# Nanobody swaps against bacterial ribosomal protein bS6

The surface this nanobody covers on bS6, a bacterial small ribosomal subunit protein, is largely β-sheet, with neighboring loops and a helical stretch. It mixes aliphatic and aromatic side chains with charged ones.

Target: MSLYEHVFIARQDLSNAQAEGLIEHFSTVLADNGGKVVDREYWGVKTMAYKINKNRKGHYAFLKSDAPSAAVQEMERLMRLHDDVMRVLTIKVDKHAEGPSIQMQKRDERERGDRGDRSDRGDRGDRGGFRR

Starting nanobody: QVQLQESGGGLVQPGGSLRLSCAASGFTLIDSIMSWVRQAPGEGREWVSSIDLIEEDTWYADSVKGRFTIARDNVKNTLYLLMDSLKSDDTAVYYCAKSRGFSLSGDYAYWGQGTQVTVSS

Folding the sequences together gives this model.
């Protein structure tokens, strides 16, 4: 049993609810394989440092886990096979921090400053400007 | 095999500027939270700034906001700290540090050897 942190990035054209649904789905996968997601965060749609499959943005999801390595490997395998998941990162940690990550704090501050179109959800594009 | 090597420190007068560099090997900077942490003589380590795997997300201690800028060059795999309007209180050894995980928790897996910054008249 070890402690891990995971980031996965999902396609930008998903809704926020669909991206959060993936978090729940993979939490269940880990649980079914003898692990546990002890905390989770949805960081929102973020600009990536480089394009993945012609996307510059993606939904970032963060999981903290306590699991055997085999459970983590199975969750990662399924994440990599999932059509909506573009990137999976996992790292073993010695401890899990308490409380929300600084990325959650930054998201909240950015939403206050960028509130115009985004507070609506959409993704700027989904409801009326989907083409960009 | 992870290695971090800081450079660019030195003696500078108040109001001056320096650019610190941290050459990284054994991992890719854009997959990690990277931080600058400083330690003044006789004091504990103080977090200065961080940059995460999301290109636009940076954080700064209140003591350096508006004066320091963290950046990275993904091609050279090098982290930077651009320091402007330096004050005597900025005198410290500056360390580049790689976070153990993907959140900023103060748990650093790897450190460089540090580079001395001295701000004095």
């Amino acid at each position: 049993m070890s402690l891990y942190e995971h980031v996965f990035i999902a396609r930008q054209d998903l809704s926020n609810a669909q991206a959060e649904g993936l978090i729940e789905h993979f939490s269940t996968v880990l649980a079914d394989n003898g692990g546990k997601v002890v905390d989770r965060e949805y960081w929102g749609v973020k600009t990536m440092a480089y394009k993945i499959n012609k996307n510059r943005k993606g939904h970032y999801a963060f999981l903290k886990s306590d699991a055997p390595s085999a459970a983590v490997q199975e969750m990662e395998r399924l994440m990599r096979l999932h059509d909506d998941v573009m990137r999976v990162l996992t790292i073993k940690v010695d401890k899990h921090a308490e409380g929300p990550s600084i990325q959650m704090q930054k998201r909240d501050e950015r939403e206050r400053g960028d509130r115009g179109d985004r507070s609506d959800r959409g993704d700027r594009g989904d409801r009326g400007g989907f083409r960009r | 095999q992870v290695q971090l090597q800081e450079s660019g420190g030195g003696l500078v007068q108040p109001g001056g500027s320096l650019r610190l560099s941290c050459a990284a090997s054994g991992f890719t900077l854009i997959d990690s939270i990277m931080s600058w942490v400083r330690q003044a003589p006789g004091e504990g380590r103080e977090w200065v700034s961080s940059i995460d795997l999301i290109e636009e997300d940076t954080w700064y201690a209140d003591s350096v906001k508006g004066r320091f800028t963290i950046a990275r060059d993904n091609v050279k795999n090098t982290l930077y700290l651009l320091m402007d309007s330096l004050k005597s209180d900025d005198t410290a050894v500056y360390y580049c540090a790689k976070s153990r995980g993907f959140s900023l928790s103060g748990d650093y897996a790897y450190w460089g050897q540090g580079t001395q910054v001295t701000v004095s008249s």

The structures and binding effects here are all computed predictions, and none is measured. Numbering runs sequentially along each chain, without an antibody scheme.

At the start, the binder's CDR1 meets target Ala49, Tyr50, Arg87 and Leu89. CDR2 lies against target Lys46, Tyr60, Ile102 and Lys106, while CDR3 covers the strands around target Glu5, Phe62 and Ile91. Each design makes one swap in the parent, meaning the best binder so far.

## Lysine in place of Ser103

The model predicts impaired binding with lysine here. In the parent, this CDR3 serine rests against target Phe62, whereas the variant cannot be placed reliably. A long, charged side chain may not fit the space.

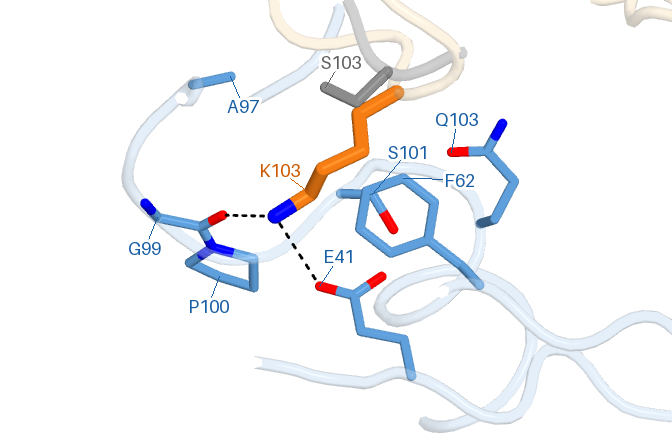
Lysine in place of Ser103, with the old side chain gray, the new one orange, and target residues including Phe62 and Ser101 blue. Only one of the repeated predictions is pictured each time, with dashes for its possible hydrogen bonds; some don't hold up in repeat predictions, and the text doesn't count them.

## Isoleucine in place of Leu53

Against the parent, this design roughly ties on predicted affinity and is not kept. The CDR2 leucine only grazes target Trp43, Tyr60 and Leu89, while isoleucine settles against target Val7 and Trp43. Either hydrophobic shape seems acceptable.

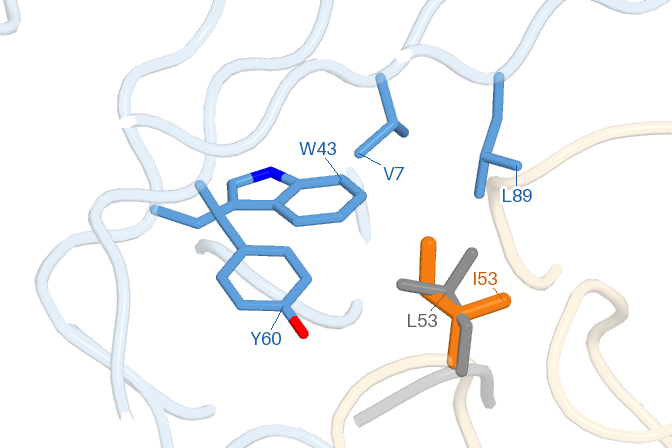
Isoleucine in place of Leu53, with target Val7, Trp43, Tyr60 and Leu89.

## Proline in place of Ser103

Between proline and the parent, the predicted advantage goes heavily to the parent. No dependable pose shows what replaces serine's contact with target Phe62. Proline removes both the hydroxyl and the backbone NH, and it may distort the loop.

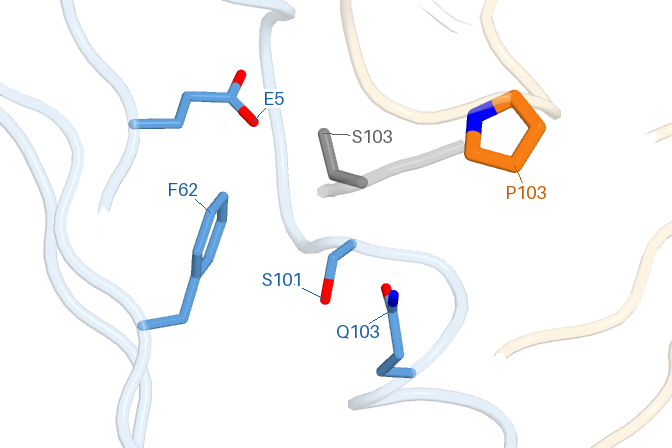
Proline in place of Ser103, overlaid on the parent's pose, with target Glu5, Phe62 and Ser101.

## Asparagine in place of Gly101

The expected consequence is preserved binding, so the parent stays. Glycine in CDR3 hardly reaches target Glu5, Ile91 and Val93, while asparagine hydrogen-bonds to that glutamate. Binder Ile54 also trades target Lys46 for Ile9, Ala49 and Arg87. The new hydrogen bond may only repay the cost of shedding water.

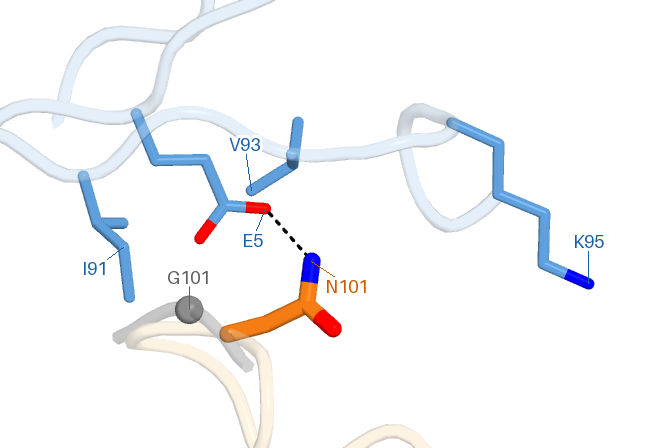
Asparagine in place of Gly101, with target Glu5, Ile91 and Val93.

## Serine in place of Phe102

Carrying this serine, the binder is predicted to bind worse than the parent. The phenylalanine nestles among target Glu5, His6, Val7, Phe62, Leu89, Thr90 and Ile91, with backbone hydrogen bonds to target Glu5 and Gln103. The variant's placement is uncertain, but serine probably leaves much of this space empty.

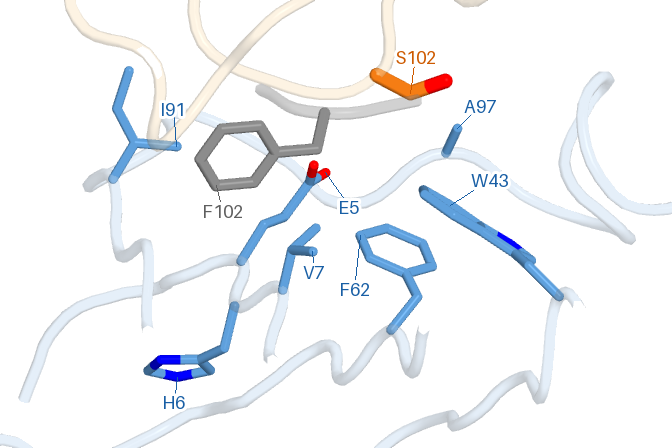
Serine in place of Phe102, overlaid on the parent's pose, with target Val7, Phe62 and Ile91.

## Lysine in place of Arg100

The computed change in binding is essentially none, and arginine stays. Its salt bridge from CDR3 to target Asp94 disappears, and lysine merely brushes target Ile91 and Val93. The binder shifts, and among other changes its Asp52 pairs with target Lys46, which may offset the loss.

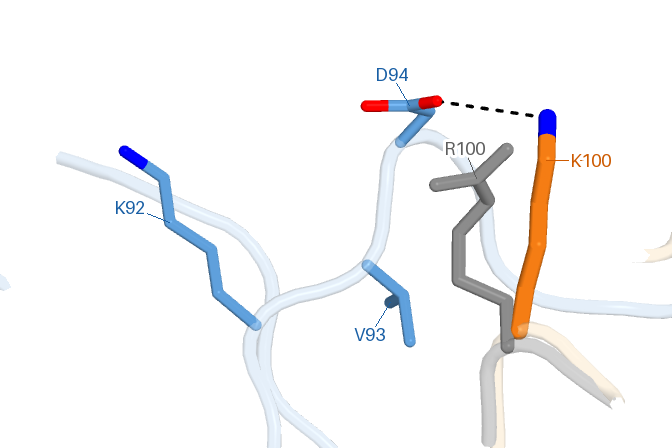
Lysine in place of Arg100, with target Lys92, Val93 and Asp94.

## Arginine in place of Leu53

The model predicts severely impaired binding and offers no trustworthy pose. Leucine's contacts with target Trp43, Tyr60 and Leu89 are light, but those neighbors are largely nonpolar. Since isoleucine is tolerated, arginine's charge or length is the likely problem.

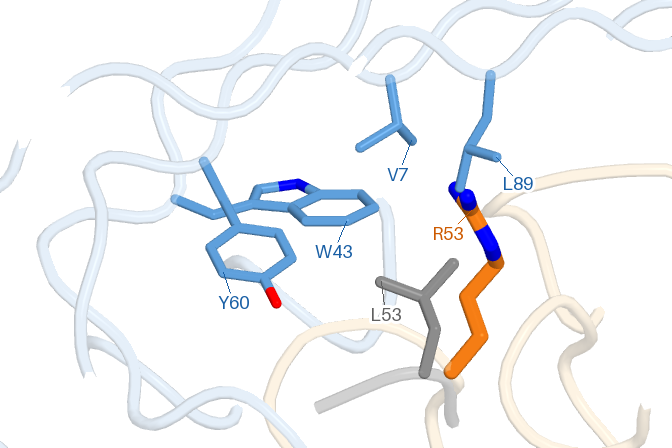
Arginine in place of Leu53, overlaid on the parent's pose, with target Trp43, Tyr60 and Leu89.

## Leucine in place of Ile54

Against the parent, this design wins on predicted affinity and becomes the new parent. Isoleucine touches target Lys46 and Tyr60. In a shifted pose, leucine lies against target Ile9, Tyr60, Arg87 and Leu89, with backbone hydrogen bonds to target Ala49 and Tyr60. Binder Leu53 also reaches target Val7, and binder Glu55 forms a salt bridge with target Lys46. Moving the side chain's branch away from the backbone plausibly seats it better on this hydrophobic patch.

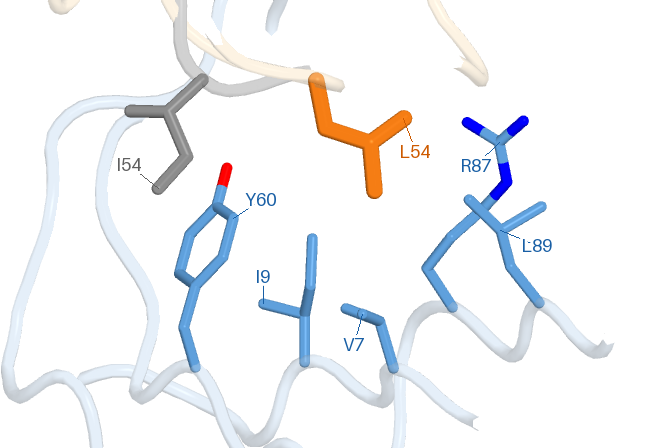
Leucine in place of Ile54, the old binder overlaid on the new pose, with target Ile9, Tyr60, Arg87 and Leu89.

## Valine in place of Phe102

Valine versus the Leu54 parent gives a large predicted advantage to the parent. The ring's broad contact around target Val7, Phe62 and Ile91 gives way to an unresolved pose. As serine also loses, the site seems to need size and shape that hydrophobicity alone cannot supply.

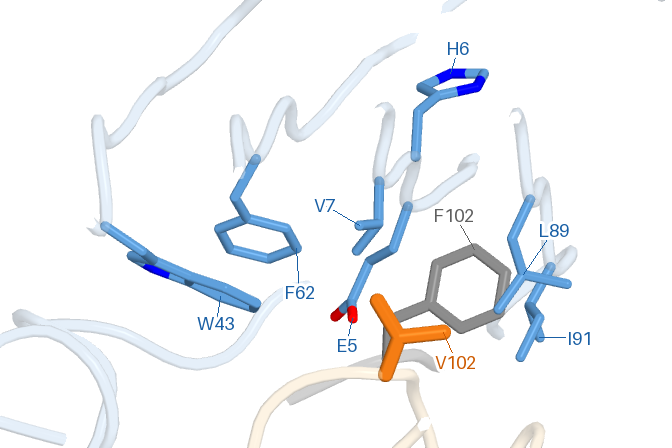
Valine in place of Phe102, with target Val7, Phe62 and Ile91.

## Tyrosine in place of Gly101

The predicted consequence is strengthened binding, and tyrosine is carried forward with Leu54. Where glycine makes little contact, the ring leans on target Glu5, Val93 and Lys95. Binder Ser103 gains a hydrogen bond to target Glu5, and binder Leu104 reaches target Ala97. CDR2 gives up some packing on target Val7, Tyr60 and Gln103, but the fuller CDR3 contact apparently outweighs that.

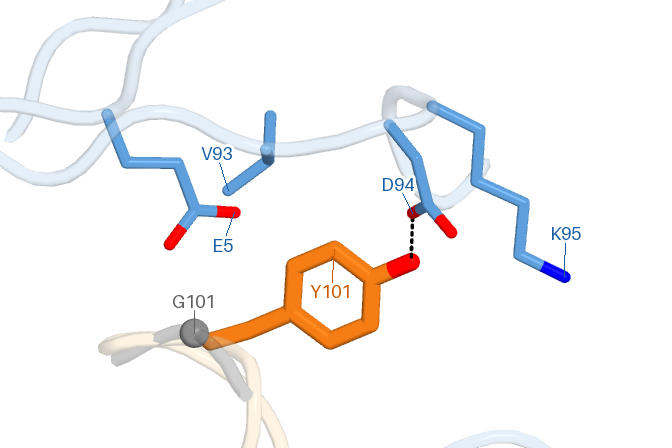
Tyrosine in place of Gly101, the old binder overlaid on the new pose, with target Glu5, Val93 and Lys95.

## Asparagine in place of Ser103

With asparagine, the binder is expected to bind far worse than the parent. Serine now hydrogen-bonds to target Glu5, touches target Phe62 and Ser101, and pairs backbone to backbone with target Ile102. Asparagine keeps only the Ser101 contact, and binder Leu104 leaves target Ala97. The larger amide probably unseats the loop.

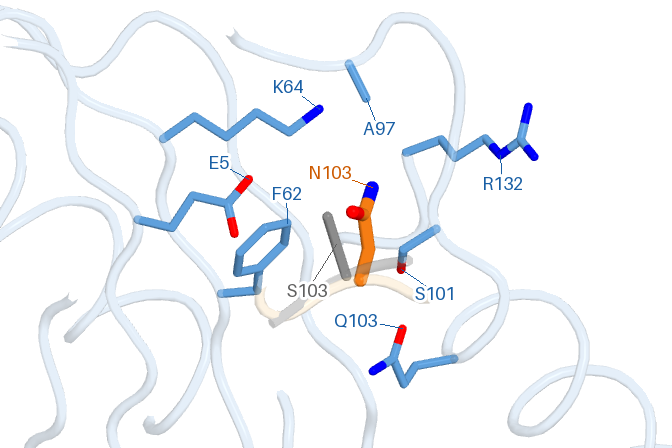
Asparagine in place of Ser103, with target Glu5, Phe62 and Ser101.

## Threonine in place of Ser103

The computed change in binding is a decrease. Threonine still touches target Phe62 and Ser101, but the binder shifts and the hydrogen bonds to target Glu5 and Ile102 are lost. Binder Leu104 moves from target Ala97 to Ile102. Even with the hydroxyl retained, an extra methyl seems too much.

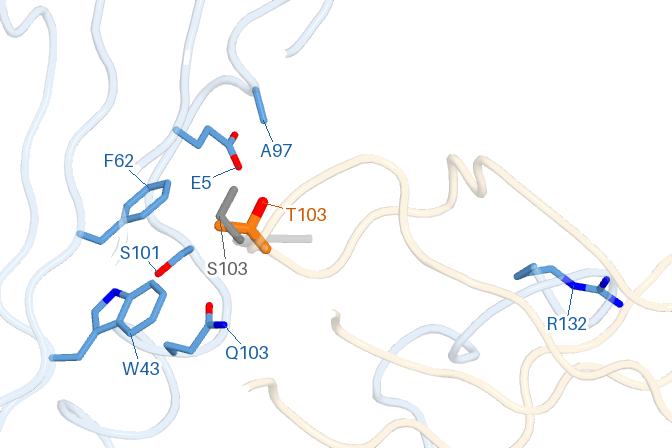
Threonine in place of Ser103, with target Glu5, Phe62 and Ser101.

## Aspartate in place of Tyr101

The model predicts greatly impaired binding for aspartate. Tyrosine covers target Glu5, Val93 and Lys95, while the variant has no reliable placement. Losing the ring likely hurts, and a negative charge near target Glu5 and Asp94 may add repulsion.

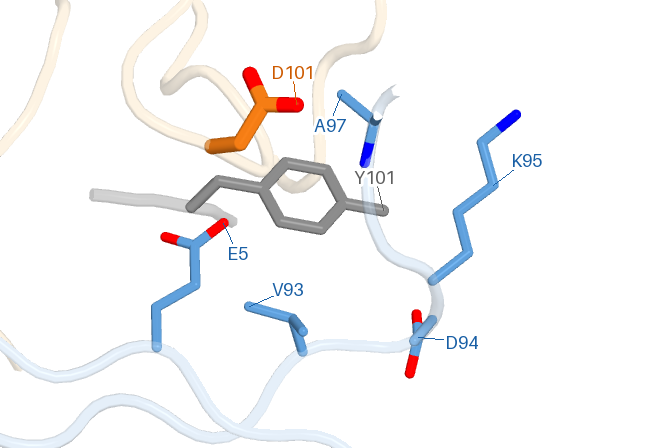
Aspartate in place of Tyr101, with target Glu5, Val93, Asp94 and Lys95.

## Aspartate in place of Glu55

Against the parent, this design loses heavily on predicted affinity. Glutamate lies along target Lys46 and forms a salt bridge with it, but the variant's pose is too uncertain to read. The shorter chain may hold its charge awkwardly, though the contacts do not explain so large a loss.

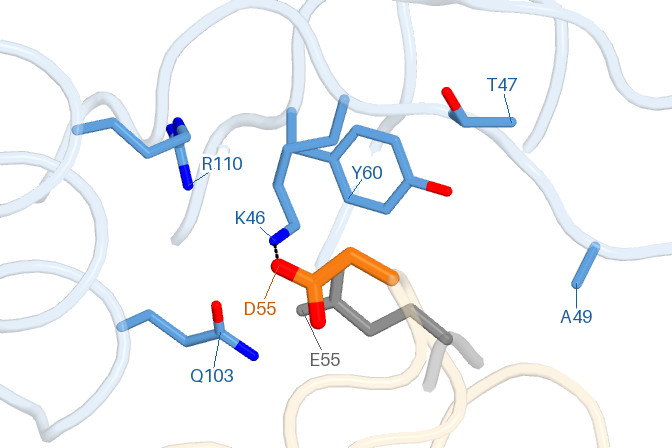
Aspartate in place of Glu55, with target Lys46, Ala49 and Tyr60.

## Phenylalanine in place of Asp31

In this comparison, the predicted binding advantage goes to the parent. Both CDR1 side chains touch target Leu89, but only aspartate pairs with target Arg87. Binder Leu54 gains contact with target Tyr50, apparently too little to replace the salt bridge.

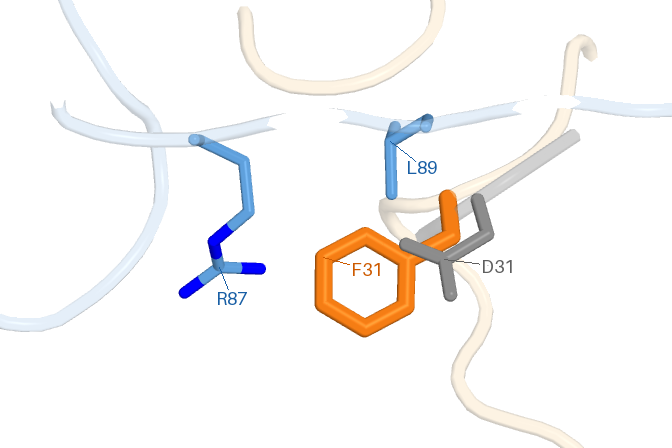
Phenylalanine in place of Asp31, with target Arg87 and Leu89.

## Histidine in place of Tyr101

The expected consequence is weakened binding. Histidine keeps contact with target Glu5 and Val93 and hydrogen-bonds to the former, but misses target Lys95. Binder Ser103 loses its hydrogen bonds to target Glu5 and Ile102. Despite some new packing elsewhere, the smaller ring seems to support CDR3 less well.

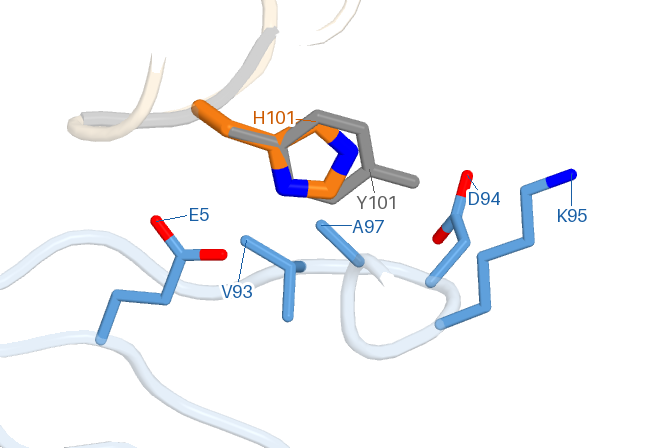
Histidine in place of Tyr101, with target Glu5, Val93 and Lys95.

## Serine in place of Glu55

Carrying serine here, the binder is predicted to bind far better than the parent, and the swap is kept. Glutamate's salt bridge to target Lys46 goes, and serine rests on target Tyr60. Binder Asp52 takes over the lysine, while binder Ile33 and Trp59 gain contact with target Ile102 and Gln103, respectively. A small, neutral residue may ease charge crowding in this acidic loop, which aspartate would not do.

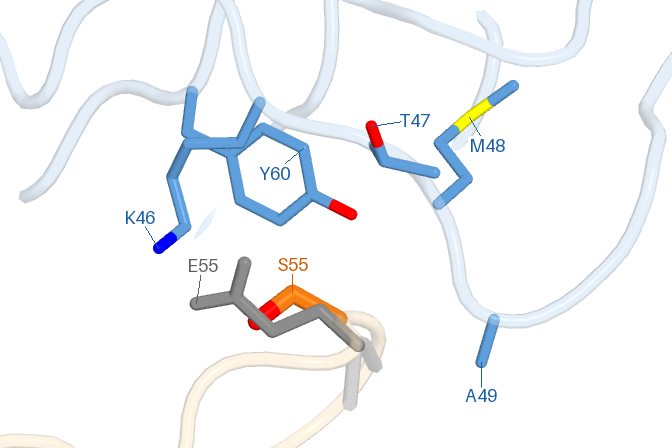
Serine in place of Glu55, with target Lys46, Ala49 and Tyr60.

## What this target wants from a binder

The best design combines leucine in place of Ile54, serine in place of Glu55 and tyrosine in place of Gly101. Its predicted binding is far better than the start's, and its interface is modelled with confidence.

Final nanobody: QVQLQESGGGLVQPGGSLRLSCAASGFTLIDSIMSWVRQAPGEGREWVSSIDLLSEDTWYADSVKGRFTIARDNVKNTLYLLMDSLKSDDTAVYYCAKSRYFSLSGDYAYWGQGTQVTVSS

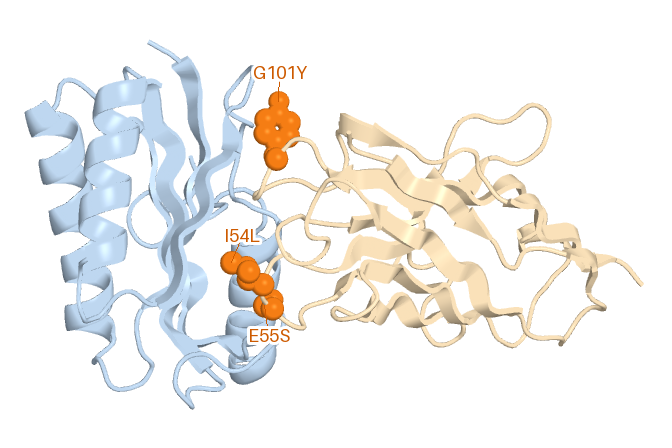
The final complex, with the target pale blue, the binder pale orange and side chains that differ from the start as orange spheres.

In CDR3, the predictions favor two large aromatics followed by a small hydroxyl. Binder Tyr101 covers target Glu5 and Val93 and, in the final complex, hydrogen-bonds to target Asp94. Binder Phe102 fills the sheet surface around target Val7 and Ile91, and binder Ser103 bonds to target Glu5 and the Ile102 backbone.

In CDR2, they favor an aliphatic residue at 53, leucine at 54 and serine at 55. Binder Asp52 and Asp57 then pair with target Lys46, and binder Trp59 lies along the helix. In CDR1, they favor keeping Asp31 opposite target Arg87.

The swaps they disfavor in the binder are shrinking Phe102, putting anything bulkier or more rigid at 103, trading Asp31 for phenylalanine, and using arginine at 53, aspartate at 55, or aspartate or histidine instead of Tyr101.